The target is a LAgB-like protein, and the sequence shown may be just one domain of it. The site is a patch made largely of loops, mixing hydrophobic, polar and acidic side chains.

Target sequence: MKIKSIIPPTIFISAVLALNGIATAIDHPELYNKIEPKVVSNIQIDVKGISNEMIDDIAIRSGVDPNIVKAIIKEESGGNPSAIGDNGESIGLMQIQPKHHKKKMEELGIVSLFDPQENVILGCSILSDLYDKYGNYEDALSVYNSGNTEDGKAYAERILNK

Starting binder, a 90-residue miniprotein: SDDDDLEGLTPEEKITARTLRAMLAVLNVIIDGLYREINRLRAEDAALKAAGDSEANLKKRKKIQGKIVNDLIIAEALKELYRAIRAMLS

The binder lays two helices across the target's V111, S112, F114 and D115, reaching P81 and S82 on one side and E106 and E118 on the other. All structures and outcomes here are computed, and none comes from an experiment. Each round mutates the binder and compares it with the baseline, the best design up to that point.

What do E76D, K79E, E80A and R83S do together? On the second helix, E76 lies near the target's similarly charged D115, and E80 has no stable partner. K79 forms salt bridges with target D115 and E118, R83 bridges to E118 and hydrogen-bonds to the G109 backbone, and both rest against V111. The variant is predicted to bind far more weakly and is dropped. The model cannot place it reliably. Stripping positive charge from beside an acidic patch is a plausible cause, though no mutation is isolated.

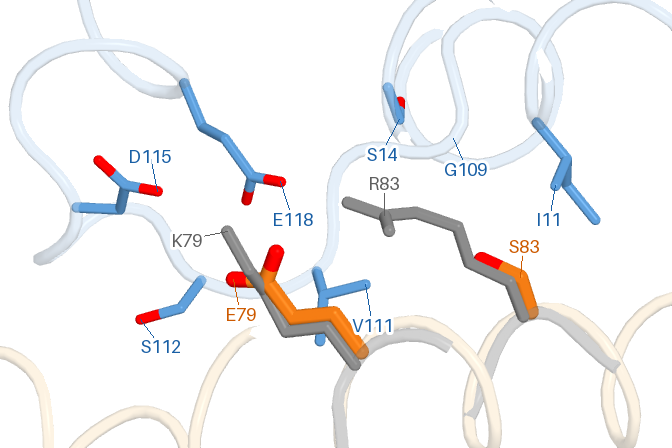
K79E and R83S overlaid on the earlier pose near target V111, D115 and E118, with old side chains gray, new ones orange and target residues blue. Each close-up shows one of several predicted models, with close polar atoms joined by dashes; the description keeps to bonds found in a majority of the models.

What follows from N39D? N39, on the first helix, sits against target P81 and hydrogen-bonds to S82 and the F114 backbone. The mutant is much less likely to bind, by the model, and is discarded. No trustworthy pose emerges. Aspartate keeps the size of asparagine but adds a charge and cannot donate hydrogen bonds, which probably spoils this polar fit.

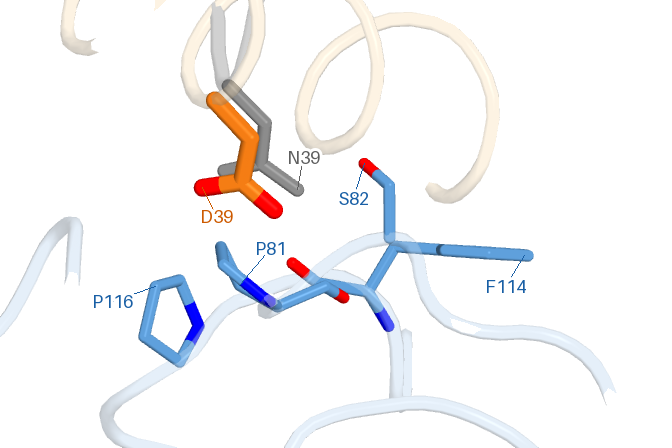
N39D overlaid on the earlier pose, with target P81, S82 and F114.

How does the combination L9I, D45L, E80Q and M88I fare? Loop residue L9 touches target M1, M88 grazes K2, I3 and K4, and D45 and E80 make no lasting contact. It underperforms badly in silico and is set aside. Its placement is uncertain, and these peripheral contacts do not explain so large a loss.

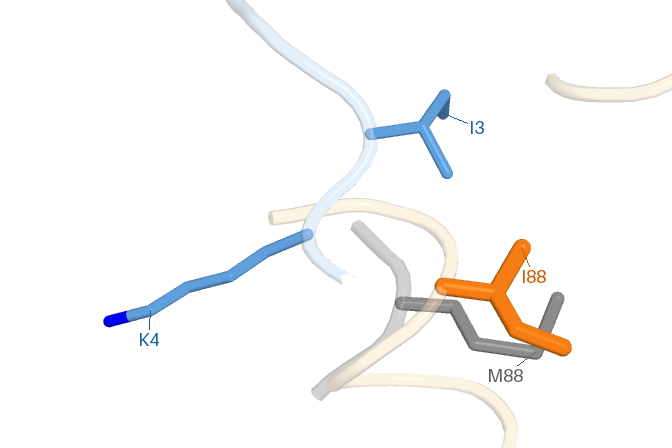
M88I overlaid on the earlier pose, beside target I3 and K4.

What about L6I? L6 lies in the binder's opening loop, without a regular partner on the target. The mutation is computed to be strongly unfavorable, so L6 stays. The binder settles differently and I6 brushes target M1, but that faint contact offers no clear explanation.

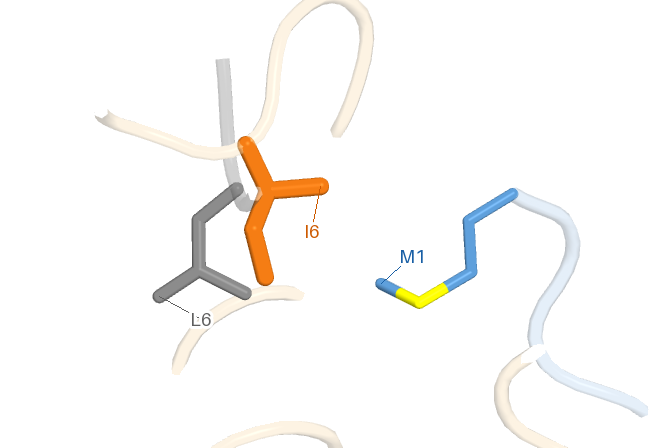
L6I near target M1, with the old binder superposed on the new pose.

What happens with M88L alone? M88, late in the second helix, only skims target K2, I3 and K4. Predicted binding is about the same, and the baseline stands. Leucine makes no consistent contact, suggesting that the light touch of methionine adds little.

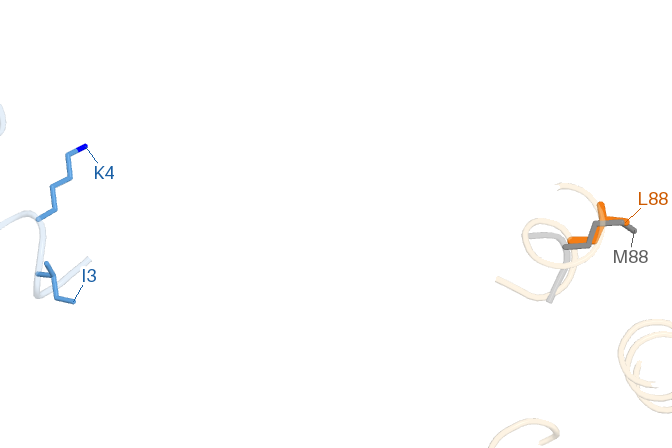
M88L beside target I3 and K4.

How does the design respond to Q65L? Q65 belongs to the second helix and does not steadily engage the target. By the model, binding becomes far less likely, and the mutation is rejected. No reliable complex is found, and the contacts give no reason why.

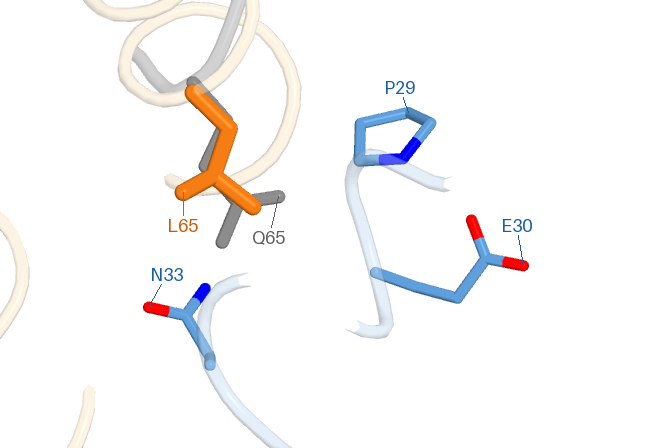
Q65L overlaid on the earlier pose, with target P29, E30 and N33.

What does R86Q do? R86, toward the end of the second helix, leans against target E106. This variant is predicted to bind much more weakly and is not kept. Its pose is unresolved. Glutamine may be too small to cover the surface that arginine reaches.

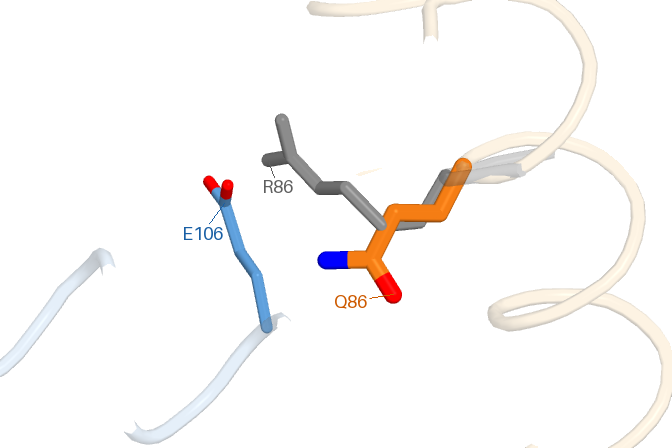
R86Q overlaid on the earlier pose, next to target E106.

And R86W at the same position? Again the mutation replaces the arginine lying against target E106. The variant outperforms the baseline in silico and takes its place. W86 keeps the E106 contact, while binder R42 gains one with target K48. Taken with the glutamine result, this suggests that the position needs a large side chain more than a positive charge, and tryptophan supplies a broad face.

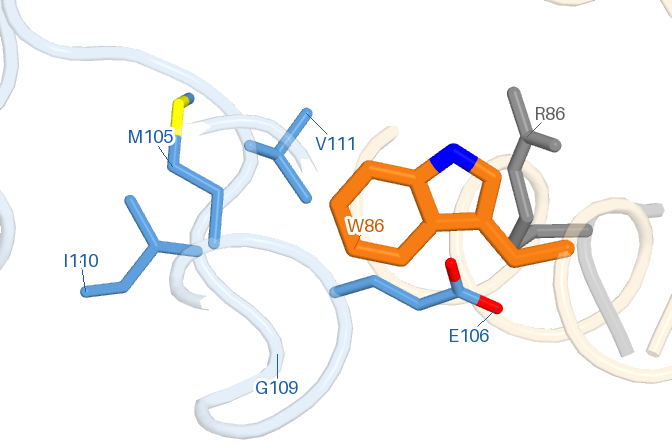
R86W with target M105, E106, G109, I110 and V111.

What is the effect of Y35F? Y35, on the first helix, lies against target F114 and D115 and hydrogen-bonds to D115. The computed outcome is essentially unchanged, so the R86W baseline remains. The binder moves, and F35 touches both residues without the hydrogen bond. The ring seems to matter more than its hydroxyl.

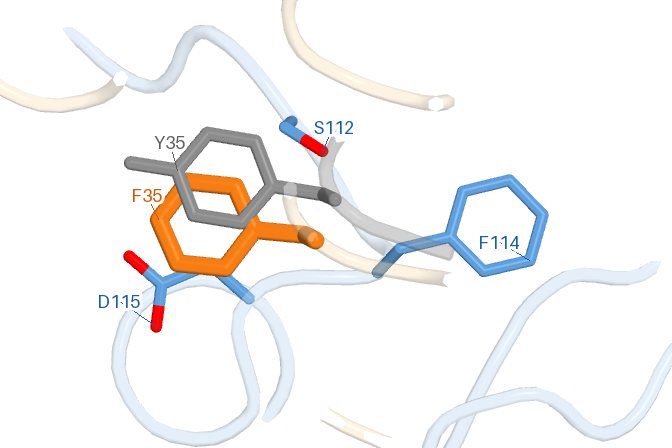
Y35F with target S112, F114 and D115.

How does N39Q compare? The asparagine being replaced touches target P81 and hydrogen-bonds to S82 and the F114 backbone. The mutation is computed to be unfavorable and is left behind. Q39 still meets P81, but both hydrogen bonds vanish, the binder repositions, and its R42 loses target K48. Glutamine has the same amide on a longer stalk, and aspartate has the length without the amide, so the site appears to need both features.

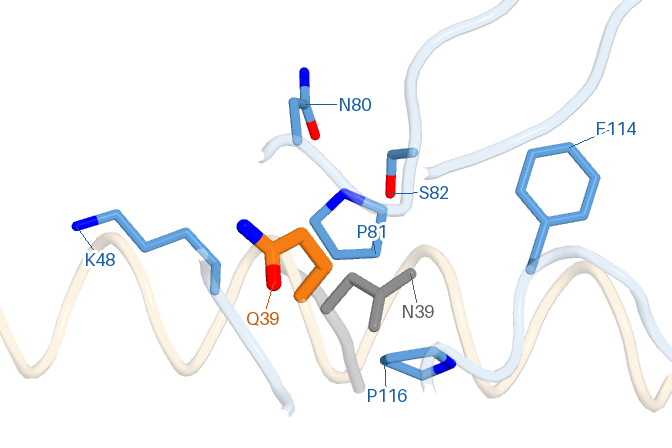
N39Q with target K48, P81, S82 and F114.

What comes of R36I? R36, on the first helix, rests on the target's F114. The variant performs about as well in silico, and the baseline is unchanged. I36 keeps that contact, and binder E76 picks up one with target I22. Arginine's hydrocarbon portion was probably doing a job that isoleucine can also do.

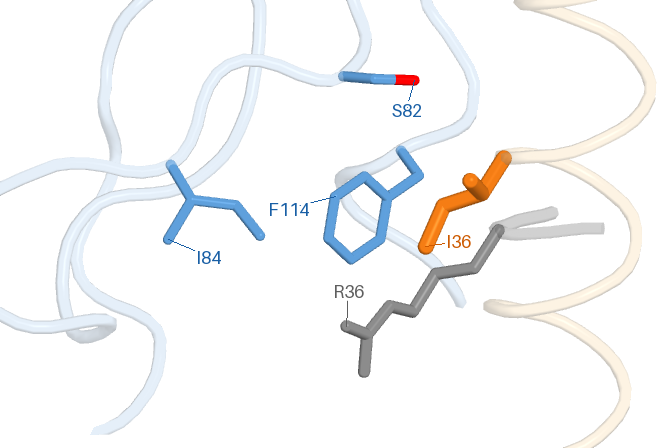
R36I with target S82, I84 and F114.

What do A17Y, D32I, R36K and S90A yield? D32 hydrogen-bonds to target S112 and, like R36, touches F114. A17 has no persistent contact, and S90 just reaches target K2. Binding is predicted to be far weaker, and none is retained. The model finds no dependable arrangement. Isoleucine cannot make the side-chain hydrogen bond of D32, which may contribute, but the other mutations could too.

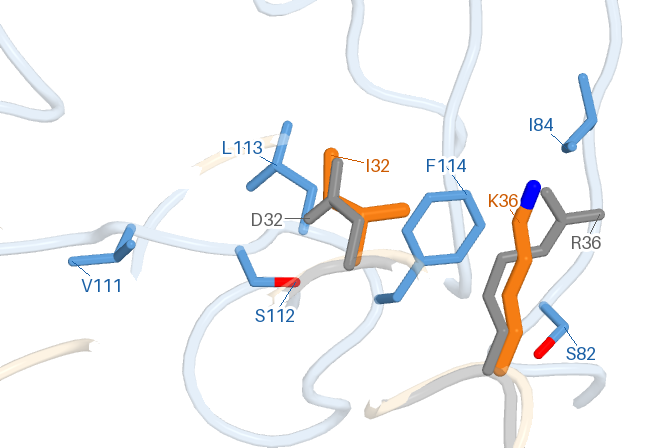
D32I and R36K overlaid on the earlier pose, near target S112 and F114.

How do A17W, D32L, R83L and M88W perform? A17 lacks a steady partner, and M88 lightly meets target I3, K4 and I7. D32 engages target S112 and F114, while R83 holds the G109 backbone, V111 and E118. The set underperforms by a wide margin in silico and is abandoned. No convincing pose results. The leucines cannot supply the hydrogen bonds or salt bridge, and the tryptophans add bulk, so the cause cannot be assigned.

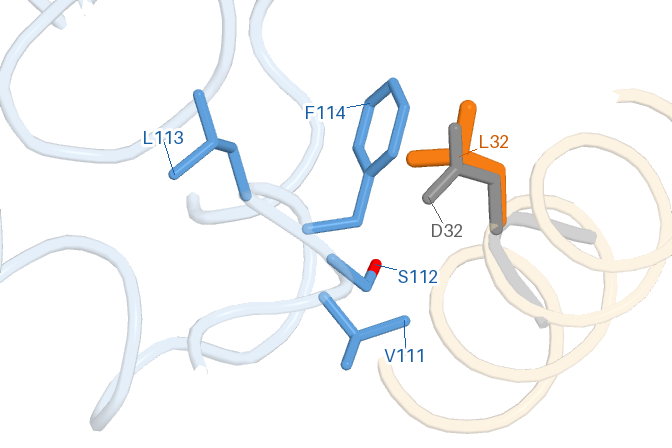
D32L overlaid on the earlier pose, near target V111, S112 and F114.

What about R36N, E76S, K79L and A87M? R36 touches target F114, E76 sits near D115, and A87 grazes K4. K79 contacts target V111 and forms salt bridges with D115 and E118. The model rates this variant much less likely to bind, so the baseline holds. Its position on the target is unclear. Losing the K79 salt bridges may outweigh any relief from removing the E76 charge, though neither is tested alone.

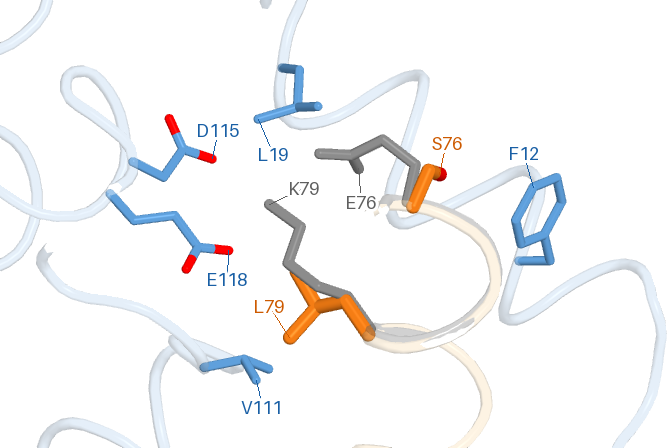
K79L and E76S overlaid on the earlier pose, near target V111, D115 and E118.

What happens when Y35F and R36I join N70T and Y82V? Y35 and R36 flank target F114, with Y35 also hydrogen-bonding to D115. On the second helix, Y82 lies against target V111 and N70 has no regular contact. The combination is predicted to bind more tightly and becomes the baseline. F35 and I36 keep the nonpolar contacts, V82 still meets V111, and T70 stays unengaged. Binder W86 now reaches target V111, while N28 loses its hydrogen bond to that residue's backbone. The smaller valine may make room for the tryptophan. However, Y35F and R36I were each neutral alone and the other two are not isolated, so credit belongs to the group.

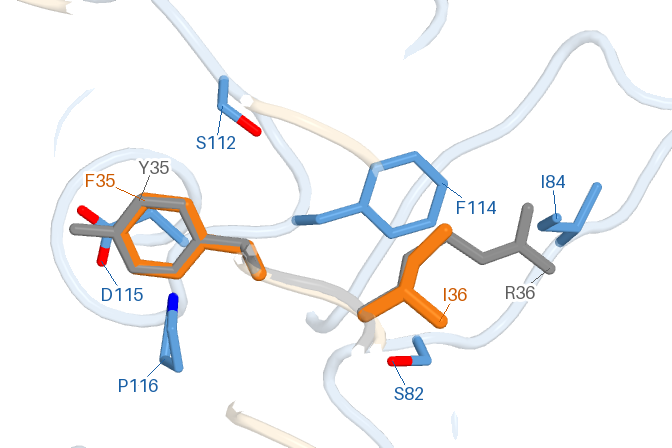
Y35F and R36I with target S112, F114 and D115.

What does A84G bring? A84 is in the second helix, with no sustained target contact. Binding is about as likely as before, by the model, and alanine stays. The binder's placement changes, but glycine also makes no lasting contact, consistent with a position outside the interface.

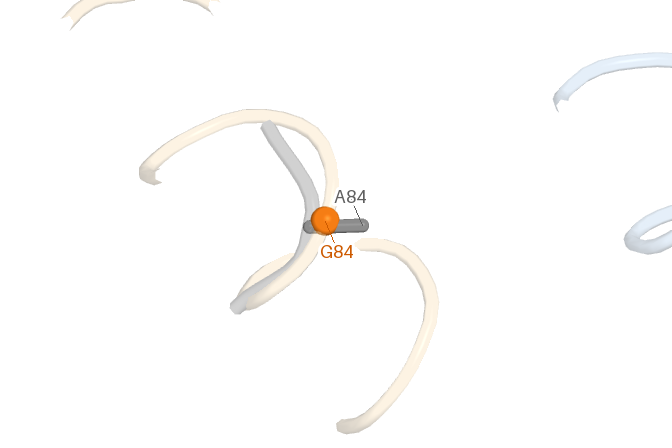
A84G with the old binder superposed on the new pose and no target residue close enough to draw.

What does D3N change? D3, in the opening loop, has no stable contact with the target. The mutation is computed to be roughly neutral and is not adopted. N3 is equally unengaged, so this charge probably matters little.

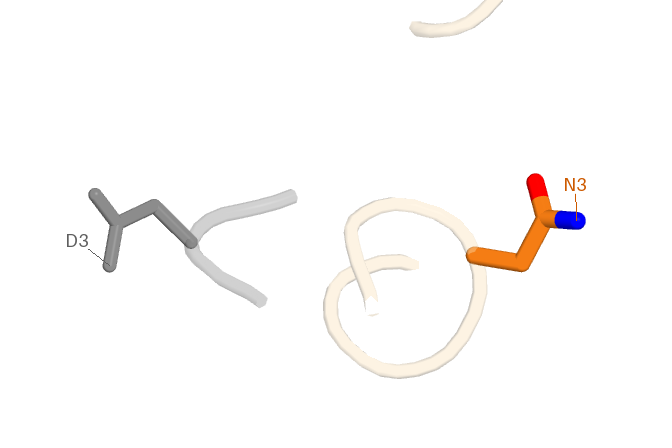
D3N with the old binder superposed on the new pose and no target residue near enough to show.

The best design overall carries R86W together with Y35F, R36I, N70T and Y82V. It outperforms the starting binder in silico, and the model is confident in its interface.

Final binder: SDDDDLEGLTPEEKITARTLRAMLAVLNVIIDGLFIEINRLRAEDAALKAAGDSEANLKKRKKIQGKIVTDLIIAEALKELVRAIWAMLS

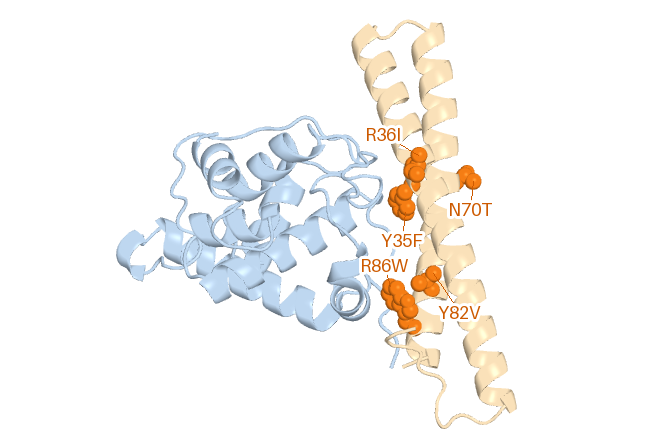
The whole final complex, with the target pale blue, the binder pale orange and side chains that differ from the start as orange spheres.

The predictions favor nonpolar cover for the target's V111 and F114, bordered by well-matched polar groups. Binder I31, V82 and W86 gather around V111, with the large W86 also spanning target E106, G109 and I110. Binder F35 and I36 cover F114, where neither a hydroxyl nor a positive charge appears necessary.

Among the polar positions, the clearest predicted preference is for asparagine at binder position 39, hydrogen-bonding to target S82 and the F114 backbone. The results also support keeping binder D32 for target S112, and the basic K79 and R83 for the acidic patch of D115 and E118, although these were only mutated in groups.

The predictions argue against aspartate or glutamine at binder position 39, glutamine at 86, and combinations that strip away the salt bridges. They also disfavor L6I and Q65L, so a residue without a steady target contact cannot be assumed free to change.